The target is a DUF4168 domain-containing protein from Nannocystis, possibly a single domain of it: MFLALVVACGGSGGKVDQAVAIAKELREKPDEAEKILGAHQMTAEQWETLMYEIADDPAMAEQFEAGLQKK

The starting design is a 90-residue minibinder: SIIIEAEVEKLSKDRYKLYIVYNGGQYIPFADSVFELIREFRDIMNEIRREIKEEAKEAGEEAKEEKEEEAMKIIRNFTLRLLTELIKLA

Computed backbone of the complex, before any changes:
């Protein structure tokens, strides 16, 4: 019998945690969006794609929203 | 020349409105979550990008290709700013 965990460290959960960190910074400093994304090694296009991916997945969206509501 | 503007509004808990004006046309979706509104925004921006490509194709020539790239830069900056506004509502 094999038990394969499809969800590995750094999977969808890791992307969402990164997106939460970025989103919190953007809320505090909206005029510094490119600087914030650059510090996370992310382009505006990659950020757009990530947010659409999160919005398309109810579990990721729930995790993202919950992350934003914490400190 | 490309003119694109938007406003996003939280009407109440679980009720949102997005208003986008592009070259005189309007998109006014309502949604019950920020994430639904983000999905609507994606569809609208994909439609706008298609229109930009069709206009550039009709003009032909490299000069219009350069104008297409300029328009896409405007769209990219607009998209980044509006996504930030949508996230503020989440």

The site is largely helical, with hydrophobic target residues such as Leu37, Met51, Ala55 and Phe64 alongside the acidic Glu48 and Asp56. Two binder helices lie against it. Nothing here is measured; every structure and outcome is predicted. We compare each mutant with the parent, the best design so far.

Leu80, in the binder's second helix, packs against target Ala33 and Leu37. Is the L80I mutant a stronger binder?

Prediction: No, it should bind about as well. Ile80 meets target Ala44 instead, apparently trading one hydrophobic fit for another. The parent stays.

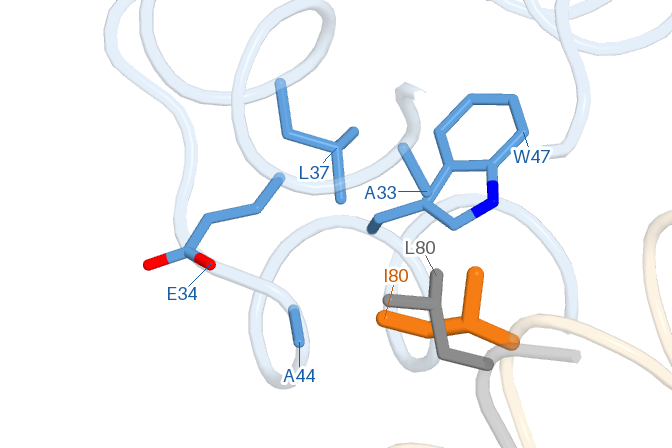
L80I near target Ala33, Leu37 and Ala44, with the old side chain gray, the new one orange and target residues blue. Dashes in these pictures mark polar contacts in a single prediction; the text counts only contacts that most of the models share.

Phe35, in the binder's first helix, rests on target Ala55, Ala61, Phe64 and Glu65. Does F35L strengthen binding?

Prediction: No, modelled binding gets weaker. Leu35 reaches the same residues, while contacts shift along the second helix. The smaller side chain probably fills this patch less well.

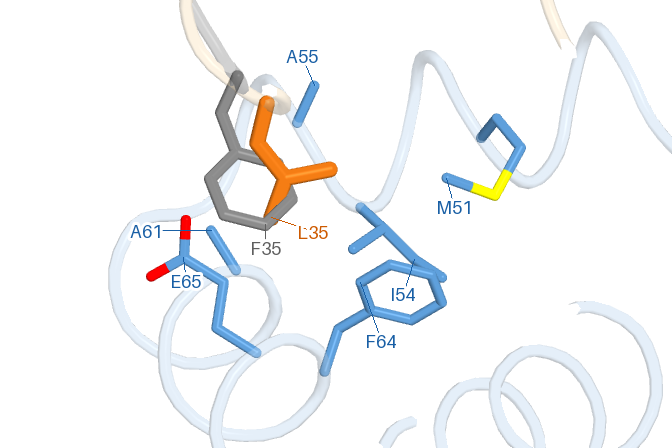
F35L among target Ala55, Ala61, Phe64 and Glu65.

Arg42, in the binder's first helix, lies against target Tyr52 and forms a salt bridge with Asp56. Is R42P tolerated without loss of affinity?

Prediction: No, much of the predicted affinity is lost. Pro42 still meets Tyr52, but the bridge disappears, as does one between binder Arg49 and target Glu48. Proline, lacking a backbone amide hydrogen, probably also distorts the helix.

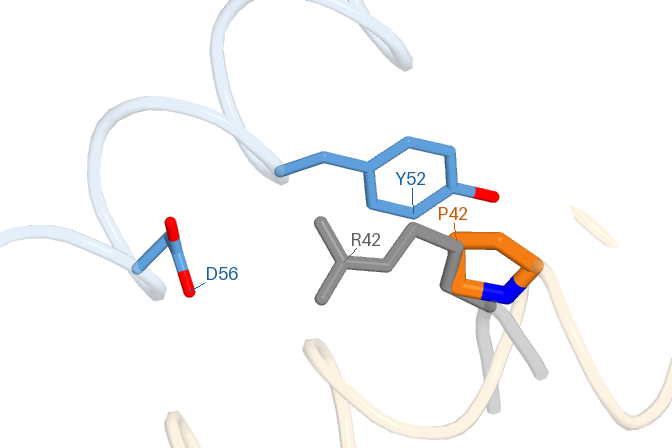
R42P beside target Tyr52 and Asp56.

Next door, binder Phe41 also leans on target Tyr52. Would F41M make the binder better?

Prediction: Probably, yes, and this mutant becomes the parent. Met41 only grazes Tyr52, but binder Ile38 and Leu83 gain target Met51, and binder Leu80 exchanges target Ala33 for Ala44. A flexible side chain may let both helices settle more snugly.

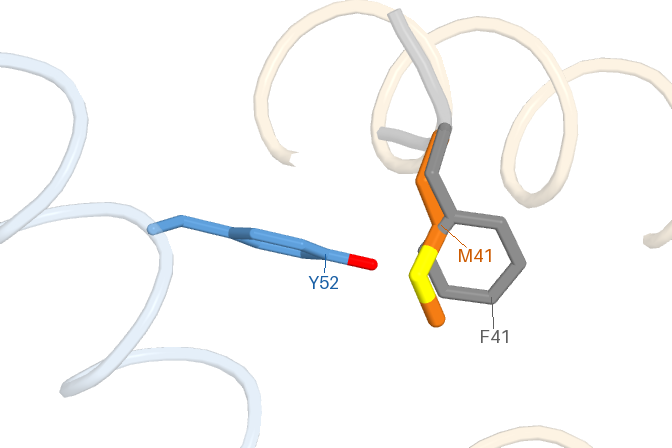
F41M beside target Tyr52.

Binder Arg42 pairs with target Asp56; Ile87, in the second helix, touches target Ala23, Arg27, Trp47, Met51 and Phe64; and the terminal Ala90 brushes target Glu65, Leu68 and Gln69. Assume R42E+I87Y+A90S is introduced. Is binding predicted to drop?

Prediction: Yes, sharply. No reliable bound arrangement emerges. Glu42 could repel Asp56, and tyrosine could crowd the space that isoleucine occupies, but we cannot separate these effects.

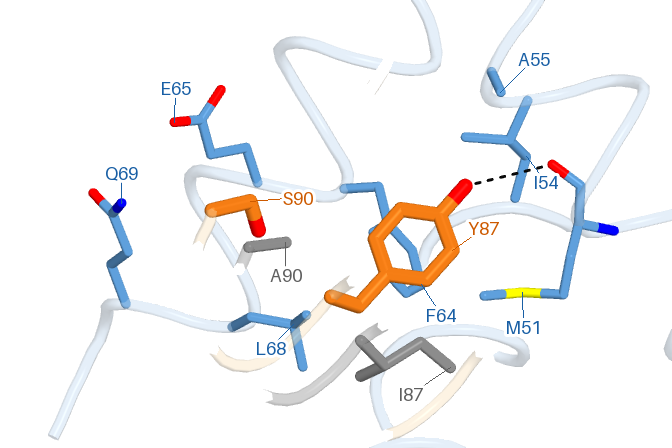
I87Y and A90S near target Met51, Phe64, Glu65 and Leu68.

In the binder's second helix, Lys64 has no lasting target contact and Asn77 skims target Glu34, while Ala90, at the tail, hardly reaches target Glu65, Leu68 and Gln69. Is K64G+N77L+A90L a stronger binder?

Prediction: Yes, it is expected to be stronger, and all three mutations enter the parent. Leu90 packs against target Phe64, Glu65 and Leu68, whereas Gly64 and Leu77 make no steady contact. Added hydrophobic burial at the tail is a plausible reason, though no mutant isolates it.

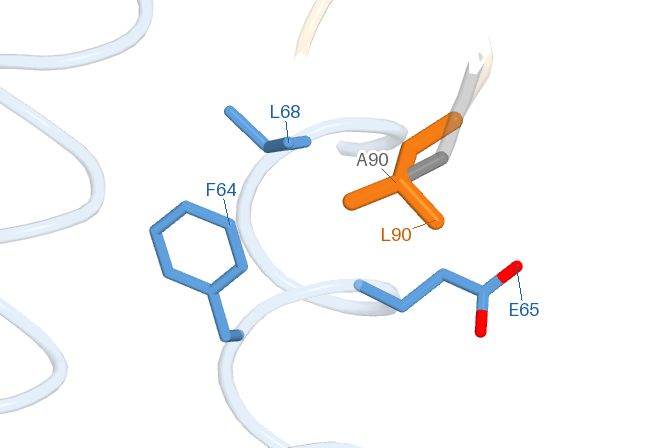
A90L beside target Phe64, Glu65 and Leu68.

Arg49, in the binder's first helix, forms a salt bridge with target Glu48. Does R49K strengthen binding?

Prediction: No, computed binding stays about the same, and the parent is kept. Lys49 preserves the bridge, although binder Ile38 loses target Met51. Either positive side chain seems to serve.

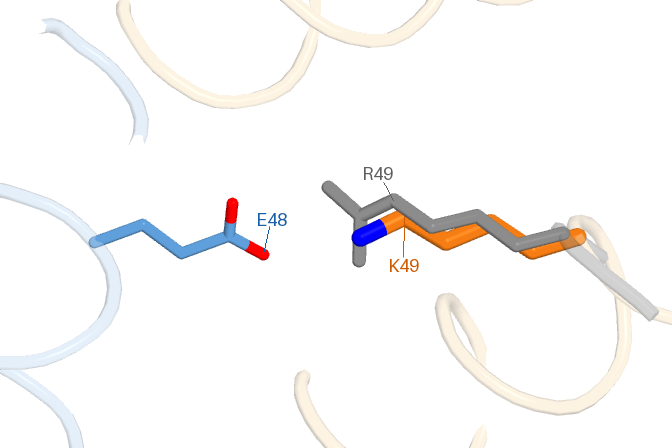
R49K opposite target Glu48.

Binder Phe35 covers the patch around target Phe64, Ile38 on the same helix meets target Met51, Tyr52 and Ala55, and Leu80 now touches target Ala33, Leu37 and Ala44. Is F35Y+I38P+L80Y tolerated without loss of affinity?

Prediction: No, predicted affinity falls steeply. The binder cannot be placed with confidence. Proline may disrupt the first helix and the tyrosines may be too bulky or polar, but their shares are unknown.

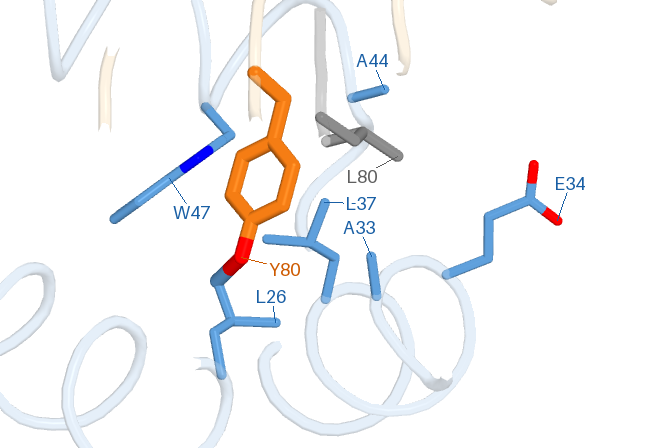
L80Y near target Leu26, Ala33, Leu37 and Ala44.

Along the binder's second helix, Arg76 touches target Ala44 and pairs with Glu45, Leu80 covers the patch around target Leu37, and Leu83 meets target Glu48 and Met51. Would R76K+L80A+L83Q make the binder better?

Prediction: Probably not; it looks far worse. Lys76 keeps the salt bridge and Gln83 its neighbours, but Ala80 has no steady contact, and binder Ile87 and Lys88 let go of target Arg27. Removing two leucines likely strips away too much hydrophobic surface.

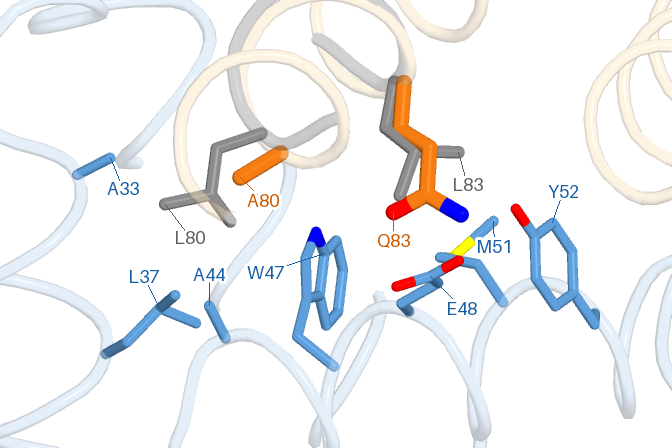
L80A and L83Q facing target Leu37, Ala44, Glu48 and Met51.

Ile20, in the binder's second strand, has no regular contact with the target. If I20V is introduced, is binding predicted to drop?

Prediction: No, it is predicted to stay level, so the parent stands. Valine makes no steady contact either, and presumably suits the strand equally well.

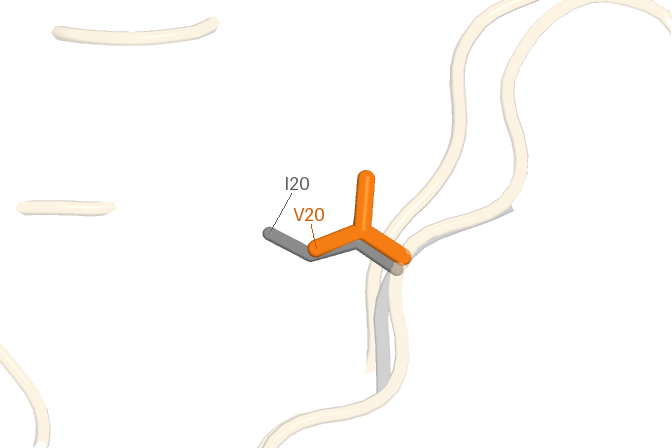
I20V, with no target residue close enough to draw.

Met45, in the binder's first helix, only brushes target Glu48 and Tyr52. Is M45N a stronger binder?

Prediction: No, it is modelled as weaker. Asn45 brushes the same pair, so contacts do not explain the loss. Asparagine's poorer fit to a helix may matter.

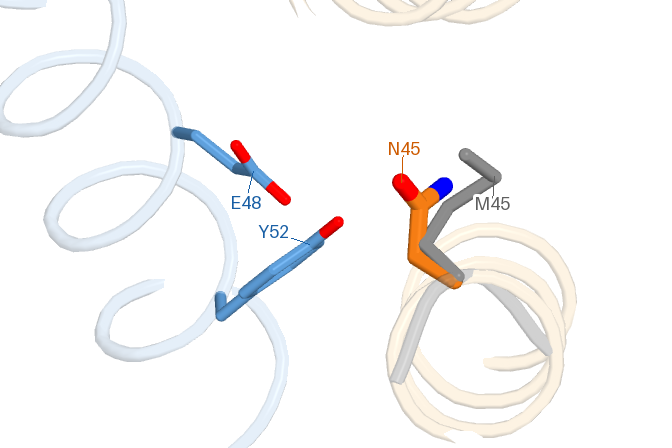
M45N near target Glu48 and Tyr52.

Binder Phe35 sits by target Phe64, Arg42 engages target Tyr52 and Asp56, and Lys88, in the second helix, leans on target Arg27. Does F35M+R42F+K88R strengthen binding?

Prediction: No, binding is expected to weaken. Met35 keeps the same partners, Phe42 meets target Glu48, Met51 and Tyr52, and Arg88 hydrogen-bonds to the backbone of target Arg27. However, the Asp56 bridge goes, along with binder Arg39's hydrogen bond to the backbone of target Ala55. Such losses may outweigh the gains.

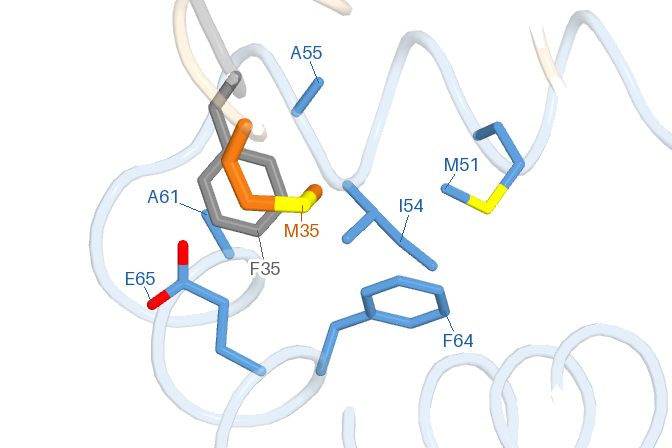
F35M among target Ala55, Ala61, Phe64 and Glu65.

Thr79, in the binder's second helix, rests against target Glu48. Is T79H tolerated without loss of affinity?

Prediction: No, computed affinity is lost. His79 hydrogen-bonds to target Glu48 and Tyr52, but binder Arg49 loses its bridge to Glu48, and some packing elsewhere goes too. The new bonds seem to displace more useful interactions.

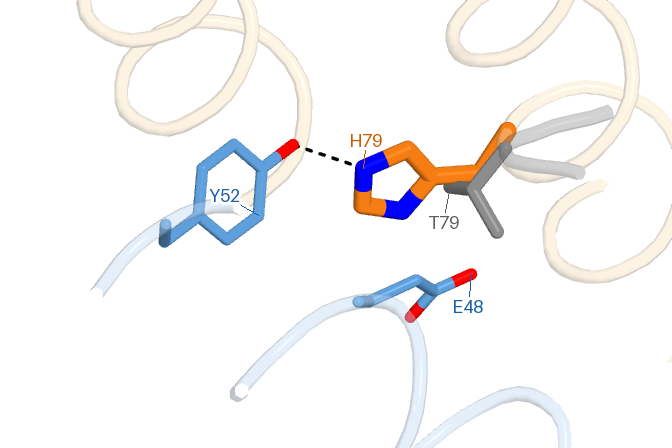
T79H beside target Glu48 and Tyr52.

On that same helix, binder Arg76 bridges to target Glu45, Thr79 touches target Glu48, and Leu83 meets target Glu48 and Met51. Would R76H+T79S+L83I make the binder better?

Prediction: Probably not; it looks worse. Ser79 and Ile83 retain their partners, but His76 touches Glu45 without a salt bridge, and binder Ile87 and Lys88 lose target Arg27. The missing charge pair may contribute, though it is never tested alone.

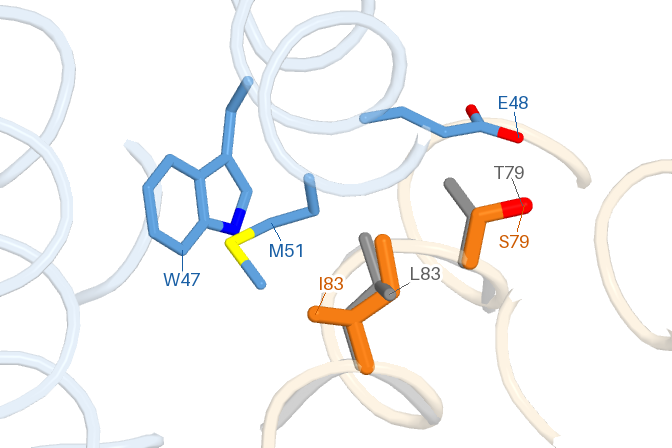
T79S and L83I near target Trp47, Glu48 and Met51.

Return to binder Met45, at the edge of target Glu48 and Tyr52, and assume M45P is introduced. Is binding predicted to drop?

Prediction: Yes, it is predicted to drop a long way. Pro45 has no lasting target contact. With so little contact to lose, damage to the first helix is the likelier cause.

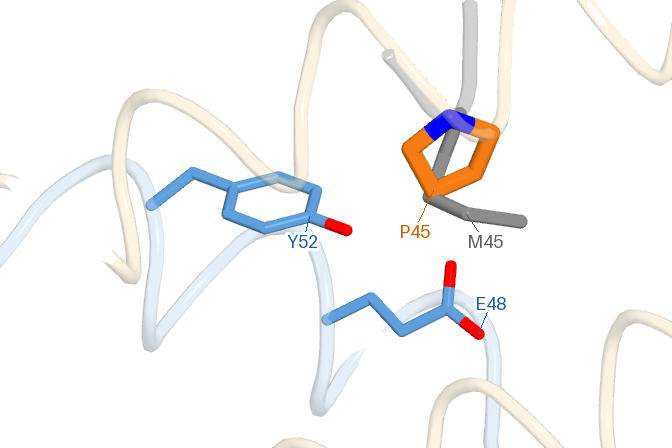
M45P near target Glu48 and Tyr52.

Binder Phe35 lies on the patch around target Phe64, Met45 grazes target Glu48 and Tyr52, and Leu83 touches target Glu48 and Met51. Is F35W+M45L+L83I a stronger binder?

Prediction: No, it is expected to bind about as well, and the parent remains. Trp35 adds target Met51 and Ile54 and a hydrogen bond to Glu65. Leu45 stays peripheral, while Ile83 trades target Met51 for Trp47. Gains and losses may cancel.

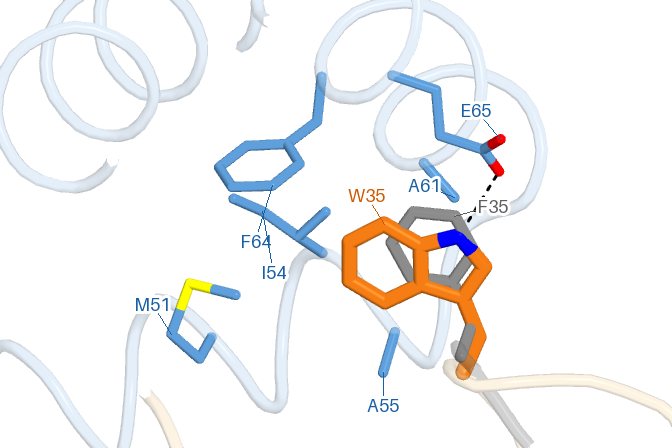
F35W among target Met51, Ile54, Phe64 and Glu65.

Arg39, in the binder's first helix, hydrogen-bonds to the backbone of target Ala55 and touches Asp56, while binder Leu80 and Leu83 cover the surface around target Leu37 and Met51. Does R39H+L80K+L83K strengthen binding?

Prediction: No, modelled binding gets much weaker. There is no dependable complex to inspect. Burying two lysines against hydrophobic surface is probably costly, and histidine may be too short to replace arginine.

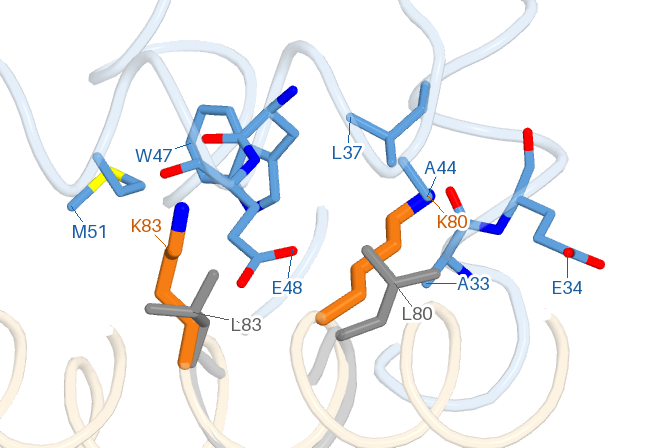
L80K and L83K, laid onto the parent's pose, near target Leu37, Ala44, Glu48 and Met51.

The best design overall carries F41M+K64G+N77L+A90L and is predicted to bind better than the start, with a confidently modelled interface: SIIIEAEVEKLSKDRYKLYIVYNGGQYIPFADSVFELIREMRDIMNEIRREIKEEAKEAGEEAGEEKEEEAMKIIRLFTLRLLTELIKLL

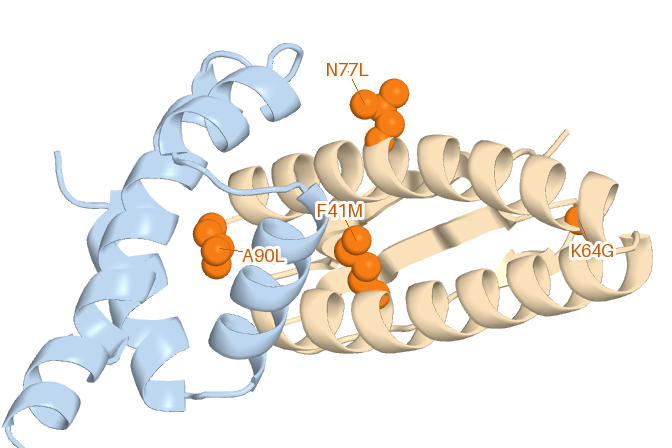
The final complex, with the target pale blue, the binder pale orange and side chains that differ from the start as orange spheres.

So what does this target want? The predictions favor a hydrophobic face spanning both binder helices: an aromatic ring at 35 against target Ala55 and Phe64, and sizeable aliphatic side chains at 38, 80, 83 and 87. They prefer methionine to phenylalanine at 41. They also favor Leu90 by target Leu68, although that mutation is seen only alongside two others.

Around this face, they favor positive binder residues at 42, 49 and 76, opposite target Asp56, Glu48 and Glu45 respectively, with binder Arg39 reaching the target's backbone. Binder position 79 does better with threonine than histidine, and 45 seems to need a helix-friendly residue. They argue against proline in the first helix and, on the evidence of combined mutations, against polar or tiny replacements in the hydrophobic face. New contacts that come at the price of a salt bridge appear to be a poor trade.